# Mutating a nanobody against ribosome-binding factor A

The target was ribosome-binding factor A from Gammaproteobacteria.

Target sequence: MKMSKTIKKLNDRLVIAVEKLAVQAKEELPGFARLEHSVKFDLFPGSLLVSCYFETHDDLDKAKSSEKKYQKKLHNMLMKQGILLKEPTHNLKFYVQPKTEQSA

Starting nanobody, numbered sequentially rather than by an antibody scheme: QVQLVESGGGSVQAGGSLRLSCAASGNIRSIKTMGWFRQGPGKEREGVASIFTSDGDAYYTDSVKGRFTISQDNAKNTIYLQMNSLKPEDTAMYFCAGQPIDGLLTFDPDFYDYWGRGTQVTVSS

Modelled complex:
């Protein structure tokens, strides 16, 4: 699907929000590995998923109490960018990093 | 393809009222937000009001809040802008606009894909 000017601009705003959250997560959450996001714009905003990955299950368990905090952070950042999430607790989740990832 | 056609513009004395209409046709199910923009002579286009077509939730810029009301009639595929307590600074070409992304709440005109040709509103003192 060719990306329209509107979708490209929206995607750029999503990337900015995800990058800002990654900086915060790196500083605050022990064992944080990375963020990534996926979206289908014909099903937006519900299809937005920001996946927050941790190195180990122990890291995830310790971070789990911060999941709602980060869901609220994402919601607020996107609202400032003109994006209104309908179910913010569904748009960001914590996971353990898949073992197929490679270090640079 | 979407076509938007504005109507209801004209001249009015300060303190008066006007109601603008914007009729949508074509692939109207693709439109998730509709809104009104305005542009005065030598000024940049600015947002006025917007509405989510799914639930009718409405949003306004500060300069018109309390004076203007956006609404929709889904049976007629039409949105309205009721403009009360009009001021000379409300003088502008008013444009109807639409955009296809659900959950997008913005007055940045670059996010709107569909535009009407505009209707002139002139408020004299």
């Amino acid at each position: 699907m060719k990306m329209s000017k509107t979708i490209k601009k929206l995607n750029d705003r999503l990337v900015i929000a995800v990058e800002k959250l990654a900086v915060q997560a790196k500083e605050e959450l022990p064992g944080f590995a990375r963020l990534e996001h996926s979206v289908k714009f014909d099903l937006f905003p519900g299809s937005l998923l920001v996946s927050c990955y941790f190195e180990t299950h122990d890291d995830l368990d310790k971070a789990k109490s911060s999941e709602k905090k980060y869901q609220k952070k994402l919601h607020n950042m996107l609202m400032k960018q003109g994006i209104l999430l309908k179910e913010p607790t569904h748009n960001l989740k914590f996971y353990v990093q898949p073992k197929t990832e490679q270090s640079a | 393809q979407v076509q938007l056609v504005e109507s209801g513009g004209g001249s009015v004395q300060a303190g008066g009222s006007l109601r603008l209409s914007c009729a949508a046709s074509g692939n109207i199910r693709s439109i998730k937000t509709m809104g009104w923009f305005r542009q005065g002579p030598g000024k940049e286009r600015e947002g006025v009001a917007s509405i989510f077509t799914s639930d009718g939730d409405a949003y306004y810029t500060d300069s018109v809040k309390g004076r203007f009301t956006i609404s929709q009639d889904n049976a007629k595929n039409t949105i309205y802008l009721q403009m009360n307590s009009l001021k000379p600074e409300d003088t502008a070409m008013y444009f109807c606009a639409g955009q296809p992304i659900d959950g997008l709440l913005t007055f940045d005109p670059d996010f709107y894909d569909y535009w009407g040709r505009g209707t002139q509103v002139t408020v004299s003192s």

Nothing here was measured at the bench; every structure and every change in binding is a computed prediction.

## Gly103 to Leu

With Gly103 to Leu, in the nanobody's CDR3 loop, predicted binding weakened. Neither this mutant nor the starting design could be placed reliably on the target, so no contacts explained the drop. The starting design remained the baseline.

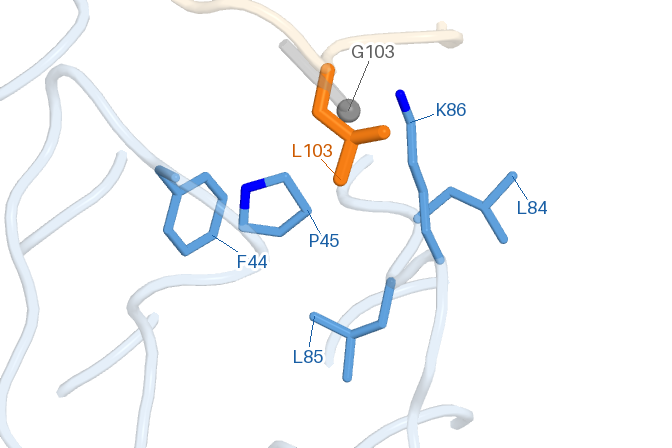
Gly103 to Leu near target Phe44, Pro45 and Leu84, with the old residue in gray, the new one in orange and target residues in blue. Each close-up shows one of several predicted models, with close polar atoms joined by dashes; some don't hold up in repeat predictions, and the text doesn't count them.

## Asp113 to Ser

The short version for Asp113 to Ser: likely no change. This CDR3 mutation removed a negative charge but kept a small polar side chain. The binding geometry was uncertain before and after, and Asp113 stayed.

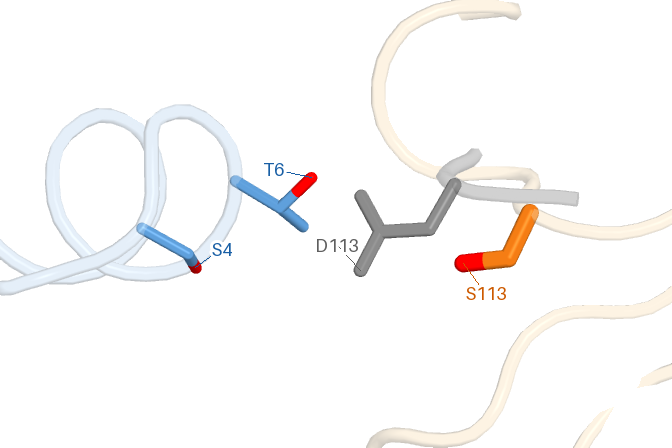
Asp113 to Ser beside target Ser4 and Thr6.

## Asp110 to Glu

Changing Asp110 to Glu, also in CDR3, left predicted affinity about where it was. Unlike the baseline, this mutant had a well-defined position on the target, with Glu110 forming salt bridges to target Lys9 and Arg13. An acid suits those basic helix residues, but the pairing brought no clear gain and the mutation was not kept.

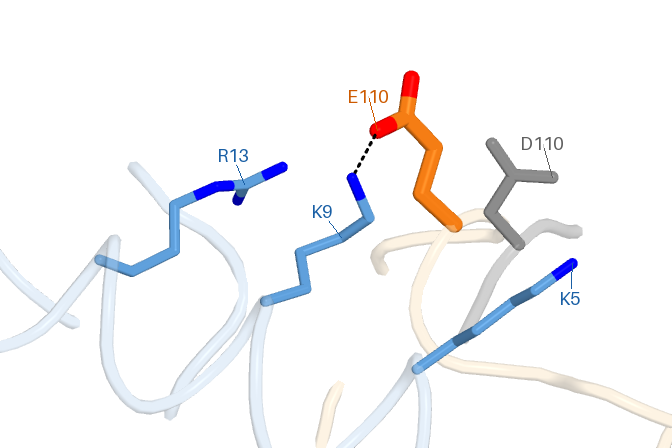
Asp110 to Glu with target Lys5, Lys9 and Arg13.

## Gly103 to Lys

Compared with the baseline, the Gly103 to Lys mutant was a weaker predicted binder. Again there were no trustworthy contacts to read. A greasy side chain and a charged one had now both hurt here, suggesting that glycine's small size or flexibility mattered.

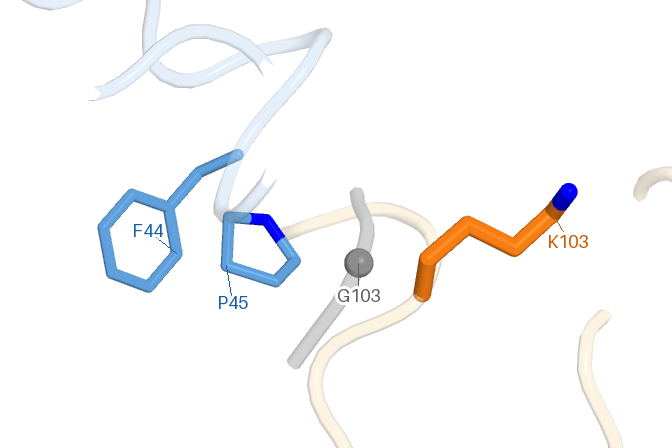
Gly103 to Lys near target Phe44 and Pro45, with the old binder overlaid on the new pose.

## Leu104 to Val and Leu105 to Glu

With Leu104 to Val and Leu105 to Glu, modelled binding improved. Where the baseline's placement had been uncertain, these CDR3 residues now had definite partners. Val104 rested against Leu10 on the target helix, while Glu105 lay against target loop residues Gly82 and Leu84 and made a backbone-to-backbone hydrogen bond with Gly82.

That bond does not require glutamate's charge, and neither mutation was tested alone, so the credit belongs to the pair. Both entered the baseline.

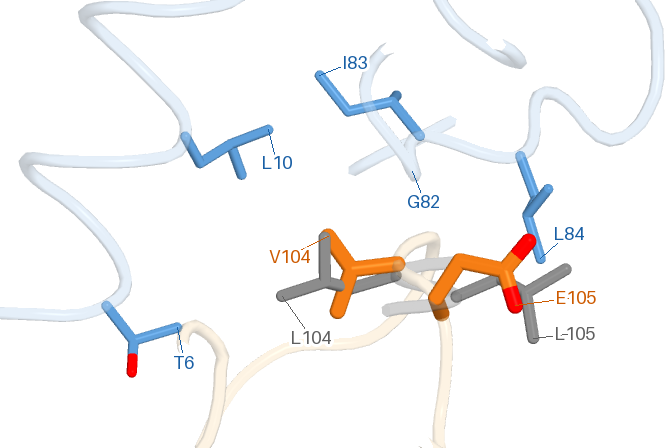
Leu104 to Val and Leu105 to Glu with target Leu10, Gly82 and Leu84.

## Ile101 to Met

The verdict on Ile101 to Met: likely worse binding. In the baseline, this CDR3 isoleucine nestled against a hydrophobic patch made of target Ile7, Leu10 and Phe44. With methionine, the nanobody no longer had a dependable placement. Both side chains are nonpolar, so the patch may prefer isoleucine's compact, branched shape.

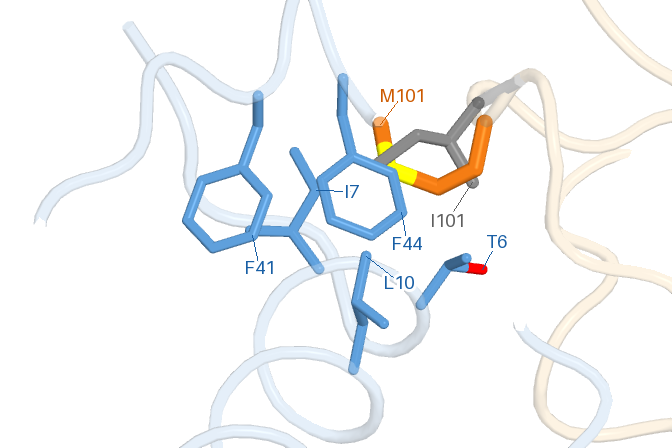
Ile101 to Met among target Ile7, Leu10, Phe41 and Phe44.

## Gly103 to Tyr and Val104 to Ile

Pairing Gly103 to Tyr with Val104 to Ile sharply reduced predicted affinity. Gly103 had shared a backbone hydrogen bond with target Leu84, and Val104 had touched target Leu10; the mutant's geometry was too uncertain to assign contacts. The earlier results at position 103 made tyrosine the likelier culprit, though isoleucine could have contributed.

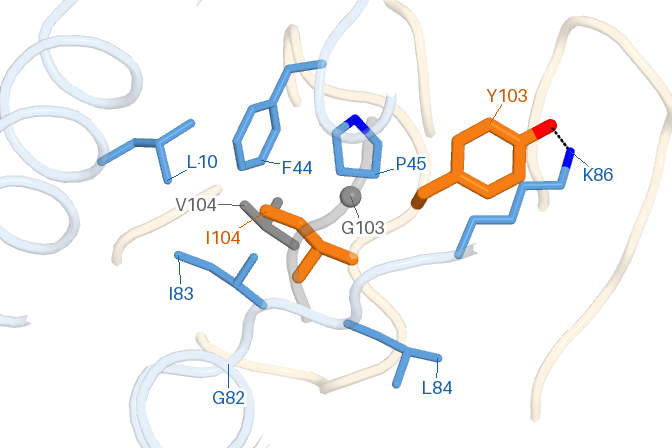
Gly103 to Tyr and Val104 to Ile near target Leu10, Phe44 and Leu84.

## Asp102 to Thr and Phe111 to Ala

As a variant of the baseline, the mutant carrying Asp102 to Thr and Phe111 to Ala was predicted to bind far more weakly. Within CDR3, Asp102 had leaned on target Pro45 and formed a salt bridge with target Lys86, while Phe111 had covered target Thr6, Leu10, Arg13 and Gly82.

The mutant gave up a charge and an aromatic ring at once, and could not be positioned with confidence. Either loss could have been responsible.

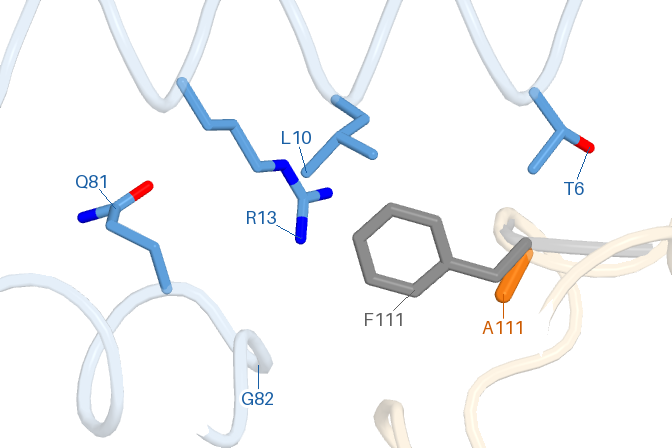
Phe111 to Ala near target Thr6, Leu10 and Arg13, with the mutant overlaid on the earlier design's pose.

## Phe111 to Trp and Asp113 to Gly

With Phe111 to Trp and Asp113 to Gly, predicted binding held steady. Trp111 kept the ring's contacts with target Thr6, Leu10 and Arg13 and exchanged Gly82 for Lys9. Asp113 had hydrogen-bonded to target Ser4 and Thr6, whereas glycine only grazed Thr6. The nanobody's Val104 also lost touch with target Leu10.

A gain at one position might have cancelled a loss at the other, but this mutant alone could not show that. The baseline was unchanged.

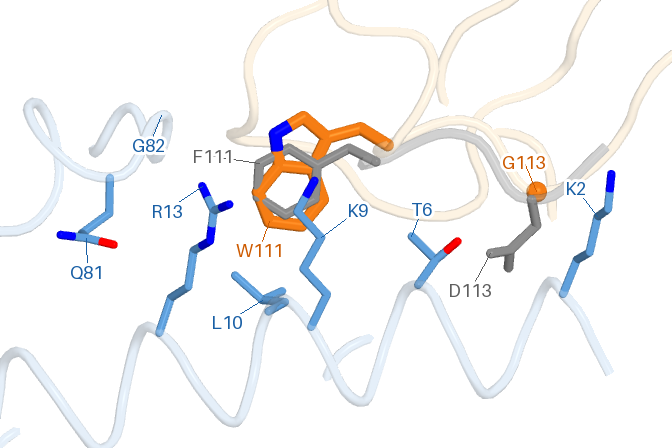
Phe111 to Trp and Asp113 to Gly with target Thr6, Lys9, Leu10 and Arg13.

## Gly103 to Trp

The short version for Gly103 to Trp: likely much worse binding. Glycine's backbone bond to target Leu84 gave way to a complex with no reliable arrangement. Such a bond needs the two main chains to approach closely, and a bulky side chain probably obstructs that approach or distorts the loop. This reading also fits the leucine, lysine and tyrosine mutants.

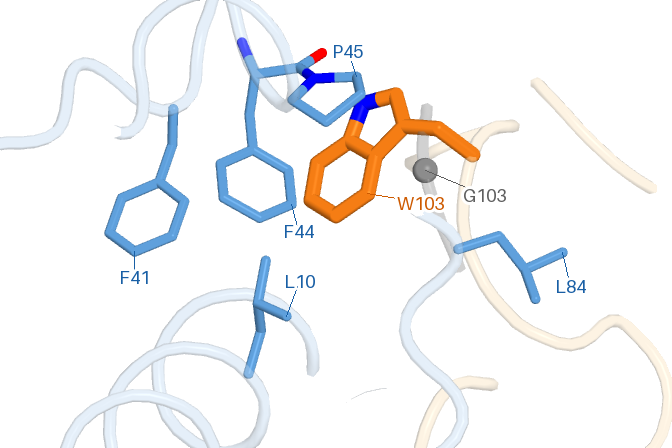
Gly103 to Trp near target Phe41, Phe44, Pro45 and Leu84.

## Asp110 to Glu and Asp113 to Tyr

Together, Asp110 to Glu and Asp113 to Tyr lowered computed affinity. In the baseline, Asp110 formed salt bridges with target Lys9 and Arg13, and Asp113 bonded to target Ser4 and Thr6. The mutant's contacts could not be assigned. Since Glu110 had been neutral alone, suspicion fell on Tyr113, although that earlier test used a different baseline.

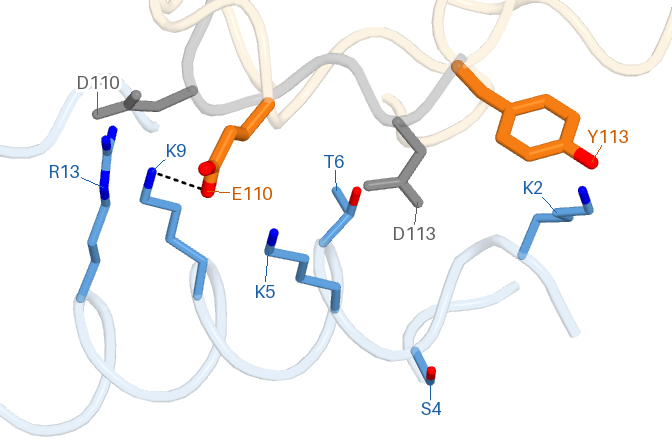
Asp110 to Glu and Asp113 to Tyr with target Ser4, Thr6, Lys9 and Arg13.

## Pro100 to Val

Set against the baseline, Pro100 to Val made a stronger predicted binder. Proline, near the start of CDR3, had sat against target Thr6. Valine found no consistent partner, and the nanobody's Asp113 lost its bond to the backbone of target Thr6.

The contacts therefore did not explain the gain. One possibility is that removing proline's rigid ring let the loop relax. Val100 was carried forward.

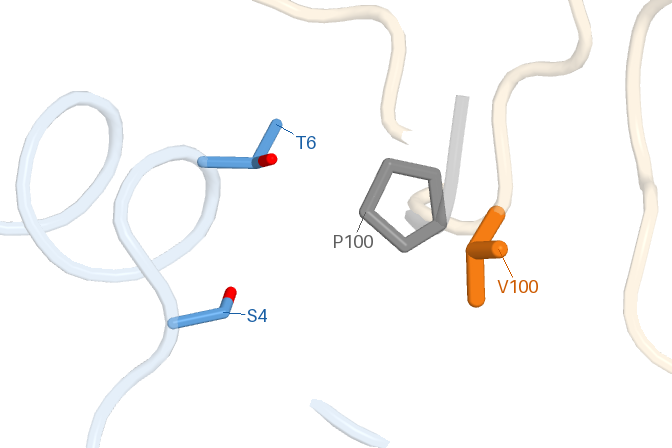
Pro100 to Val near target Ser4 and Thr6.

## Phe111 to Trp

With Phe111 to Trp on its own, predicted binding improved greatly. In this baseline, phenylalanine touched target Leu10 and Arg13. Tryptophan spanned target Thr6, Lys9 and Leu10 on the helix and reached Ile83 in the nearby loop, so its larger ring probably filled that space better.

Other nanobody residues shifted too. Lys32 in CDR1 gained a hydrogen bond to the backbone of target Asp42, Val100 met target Ile7, and Ile101 gained contact with target Phe44. In exchange, Val104 left target Leu10, Asp108 lost a salt bridge to target Arg13, and Asp110 stopped resting against target Lys9.

Trp111 joined the baseline. In hindsight, Gly113 may have masked its benefit earlier, though that mutant also lacked Val100.

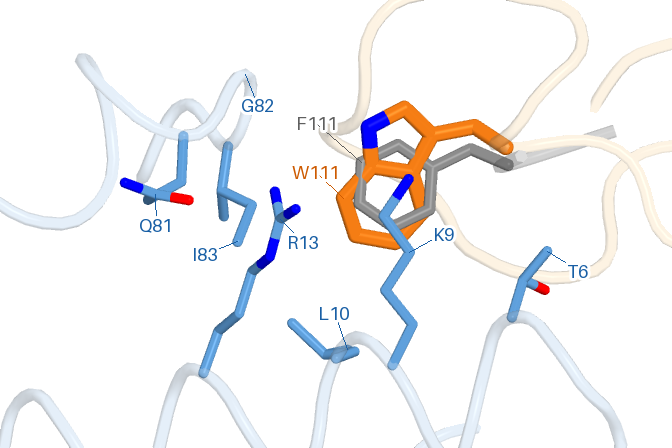
Phe111 to Trp with target Thr6, Lys9, Leu10 and Ile83.

## Asp110 to Tyr

The verdict on Asp110 to Tyr: likely no change. By now Asp110 held target Lys9 only through its own backbone. Tyrosine kept that hydrogen bond, lay along target Lys9 and Arg13, and added a hydrogen bond to Arg13. However, Ile101 lost contact with target Phe44 and Trp111 with target Thr6, which may have offset the additions. Asp110 stayed.

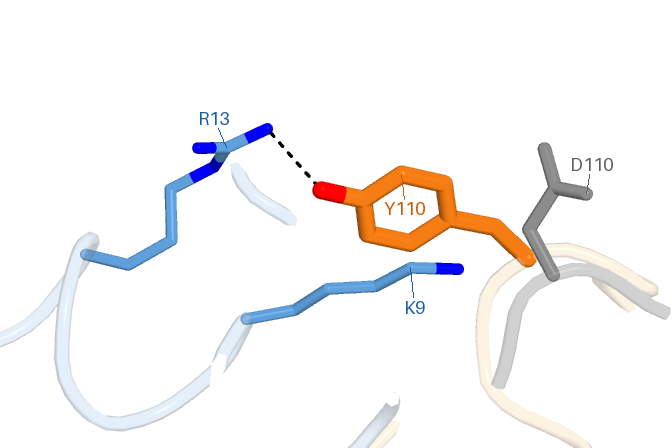
Asp110 to Tyr beside target Lys9 and Arg13.

## Asp102 to Ser and Asp113 to Tyr

Combining Asp102 to Ser with Asp113 to Tyr cut predicted affinity severely. Asp102 had paired with target Lys86, while Asp113 had hydrogen-bonded to target Ser4 and Thr6 and to the backbone of Lys5 and Thr6. Without the two acids, the nanobody had no convincing placement. Losing two polar anchors is a plausible cause, but their shares could not be separated.

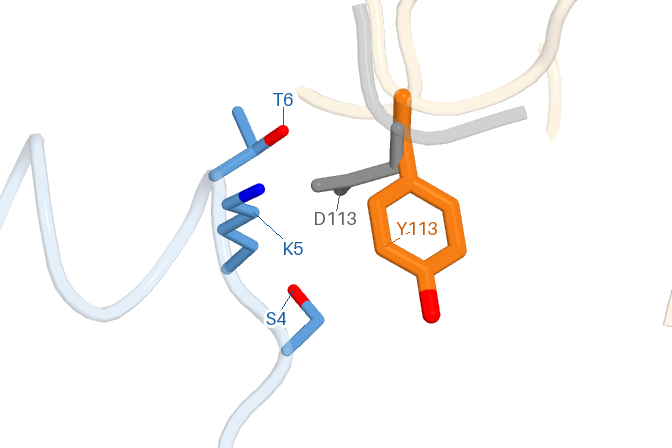
Asp113 to Tyr near target Ser4, Lys5 and Thr6.

## Glu105 to Tyr and Tyr112 to Gln

Relative to the baseline, Glu105 to Tyr with Tyr112 to Gln gave a far weaker binder in the model. Locally, little changed. Tyr105 kept the backbone bond to target Gly82 and added contact with Leu84, and CDR3 position 112 only brushed target Thr6 before and after.

The losses appeared elsewhere, in hydrogen bonds from the nanobody's Lys32, Asp110 and Asp113 to target Asp42, Lys9 and Lys5, respectively. One or both mutations may have altered how the whole loop sat.

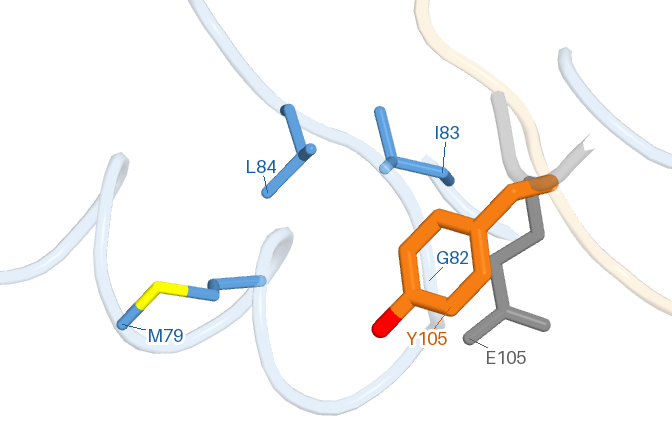
Glu105 to Tyr with target Met79, Gly82, Ile83 and Leu84.

## Ile101 to Met, revisited

With Ile101 to Met on the updated baseline, predicted binding weakened greatly. Methionine still reached target Ile7, Leu10 and Phe44, and traded Thr6 for Phe41. Meanwhile, Val100 lost target Ile7 and Asp110 lost its backbone bond to target Lys9.

Methionine had now hurt in two backgrounds. Its longer, more flexible chain may reach the patch at the expense of its neighbours' fit.

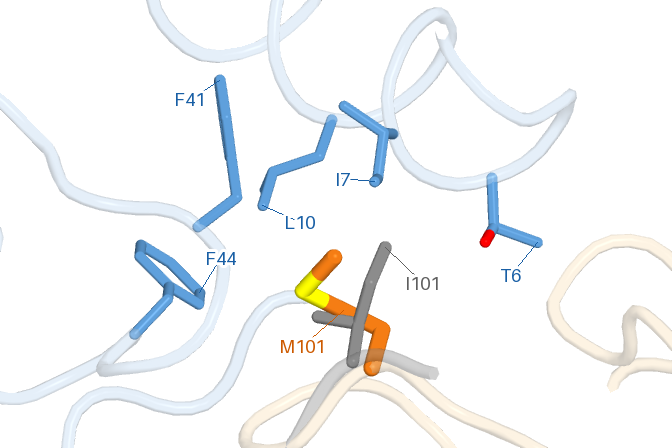
Ile101 to Met with target Thr6, Ile7, Leu10, Phe41 and Phe44.

## Asp113 to Gln

The short version for Asp113 to Gln: likely much worse binding. Aspartate's network with target Ser4, Lys5 and Thr6 shrank to hydrogen bonding with Thr6 alone. The nanobody's Lys32 lost its bond to target Asp42, and Val100 and Ile101 came away from target Ile7 and Phe44, respectively. A new salt bridge from Asp110 to target Lys9 and contact between Trp111 and target Arg13 did not compensate.

A short, negatively charged side chain suits the exposed backbone NH groups at the start of a helix, which probably explains aspartate's advantage. That advantage seemed to depend on context: serine was neutral before the interface was well defined, and glycine was neutral when introduced alongside Trp111.

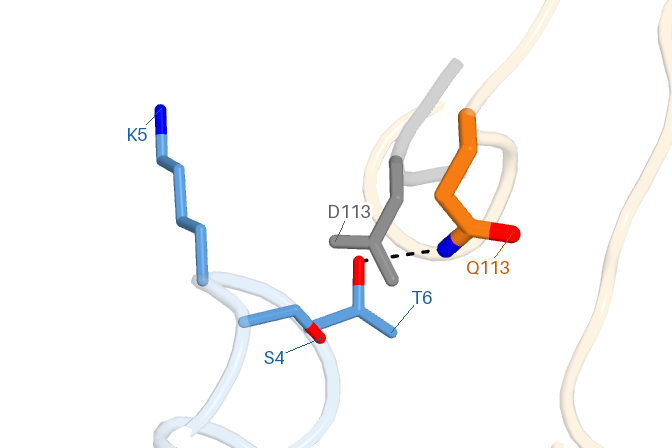
Asp113 to Gln beside target Ser4, Lys5 and Thr6.

## The best design

The best design carried Pro100 to Val, Leu104 to Val, Leu105 to Glu and Phe111 to Trp. It was predicted to bind far better than the starting nanobody, with a confidently modelled interface.

Final sequence: QVQLVESGGGSVQAGGSLRLSCAASGNIRSIKTMGWFRQGPGKEREGVASIFTSDGDAYYTDSVKGRFTISQDNAKNTIYLQMNSLKPEDTAMYFCAGQVIDGVETFDPDWYDYWGRGTQVTVSS

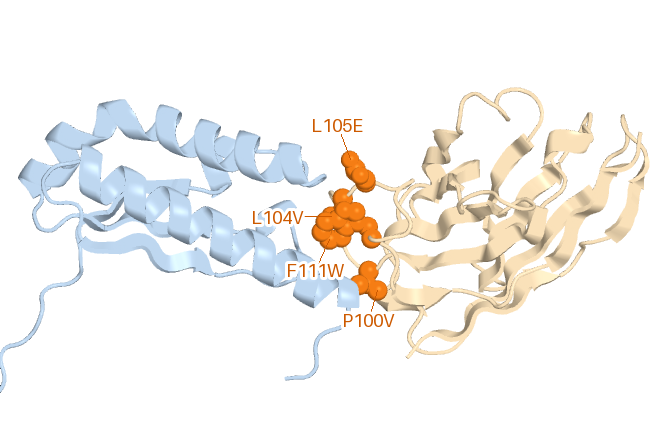
The whole final complex, with the target in pale blue, the nanobody in pale orange and the side chains that differ from the start as orange spheres.

## What this target wants from a binder

The predictions favored a CDR3 with a well-fitted hydrophobic centre. That meant a branched isoleucine at binder position 101, against target Ile7, Leu10 and Phe44, and a broad tryptophan at 111, between the target helix and Ile83. Valine was preferred to proline at 100, and Val104 and Glu105 were favored as a pair.

Around that centre, the model favored specific polar contacts. The binder's Asp113 engaged target Ser4 through Thr6, and its Asp102 paired with target Lys86, though Asp102 was never tested alone. Gly103 and Glu105 bonded backbone to backbone with target Leu84 and Gly82, while Lys32 reached from CDR1 to target Asp42.

The predictions argued against bulky replacements for Gly103, methionine at 101, longer neutral side chains at 113, and the combination of Tyr105 with Gln112. Binder position 110 was more forgiving, accepting glutamate or tyrosine alone without benefit. Extra contacts at one residue were no guarantee of better predicted binding, especially when contacts elsewhere in the loop were lost.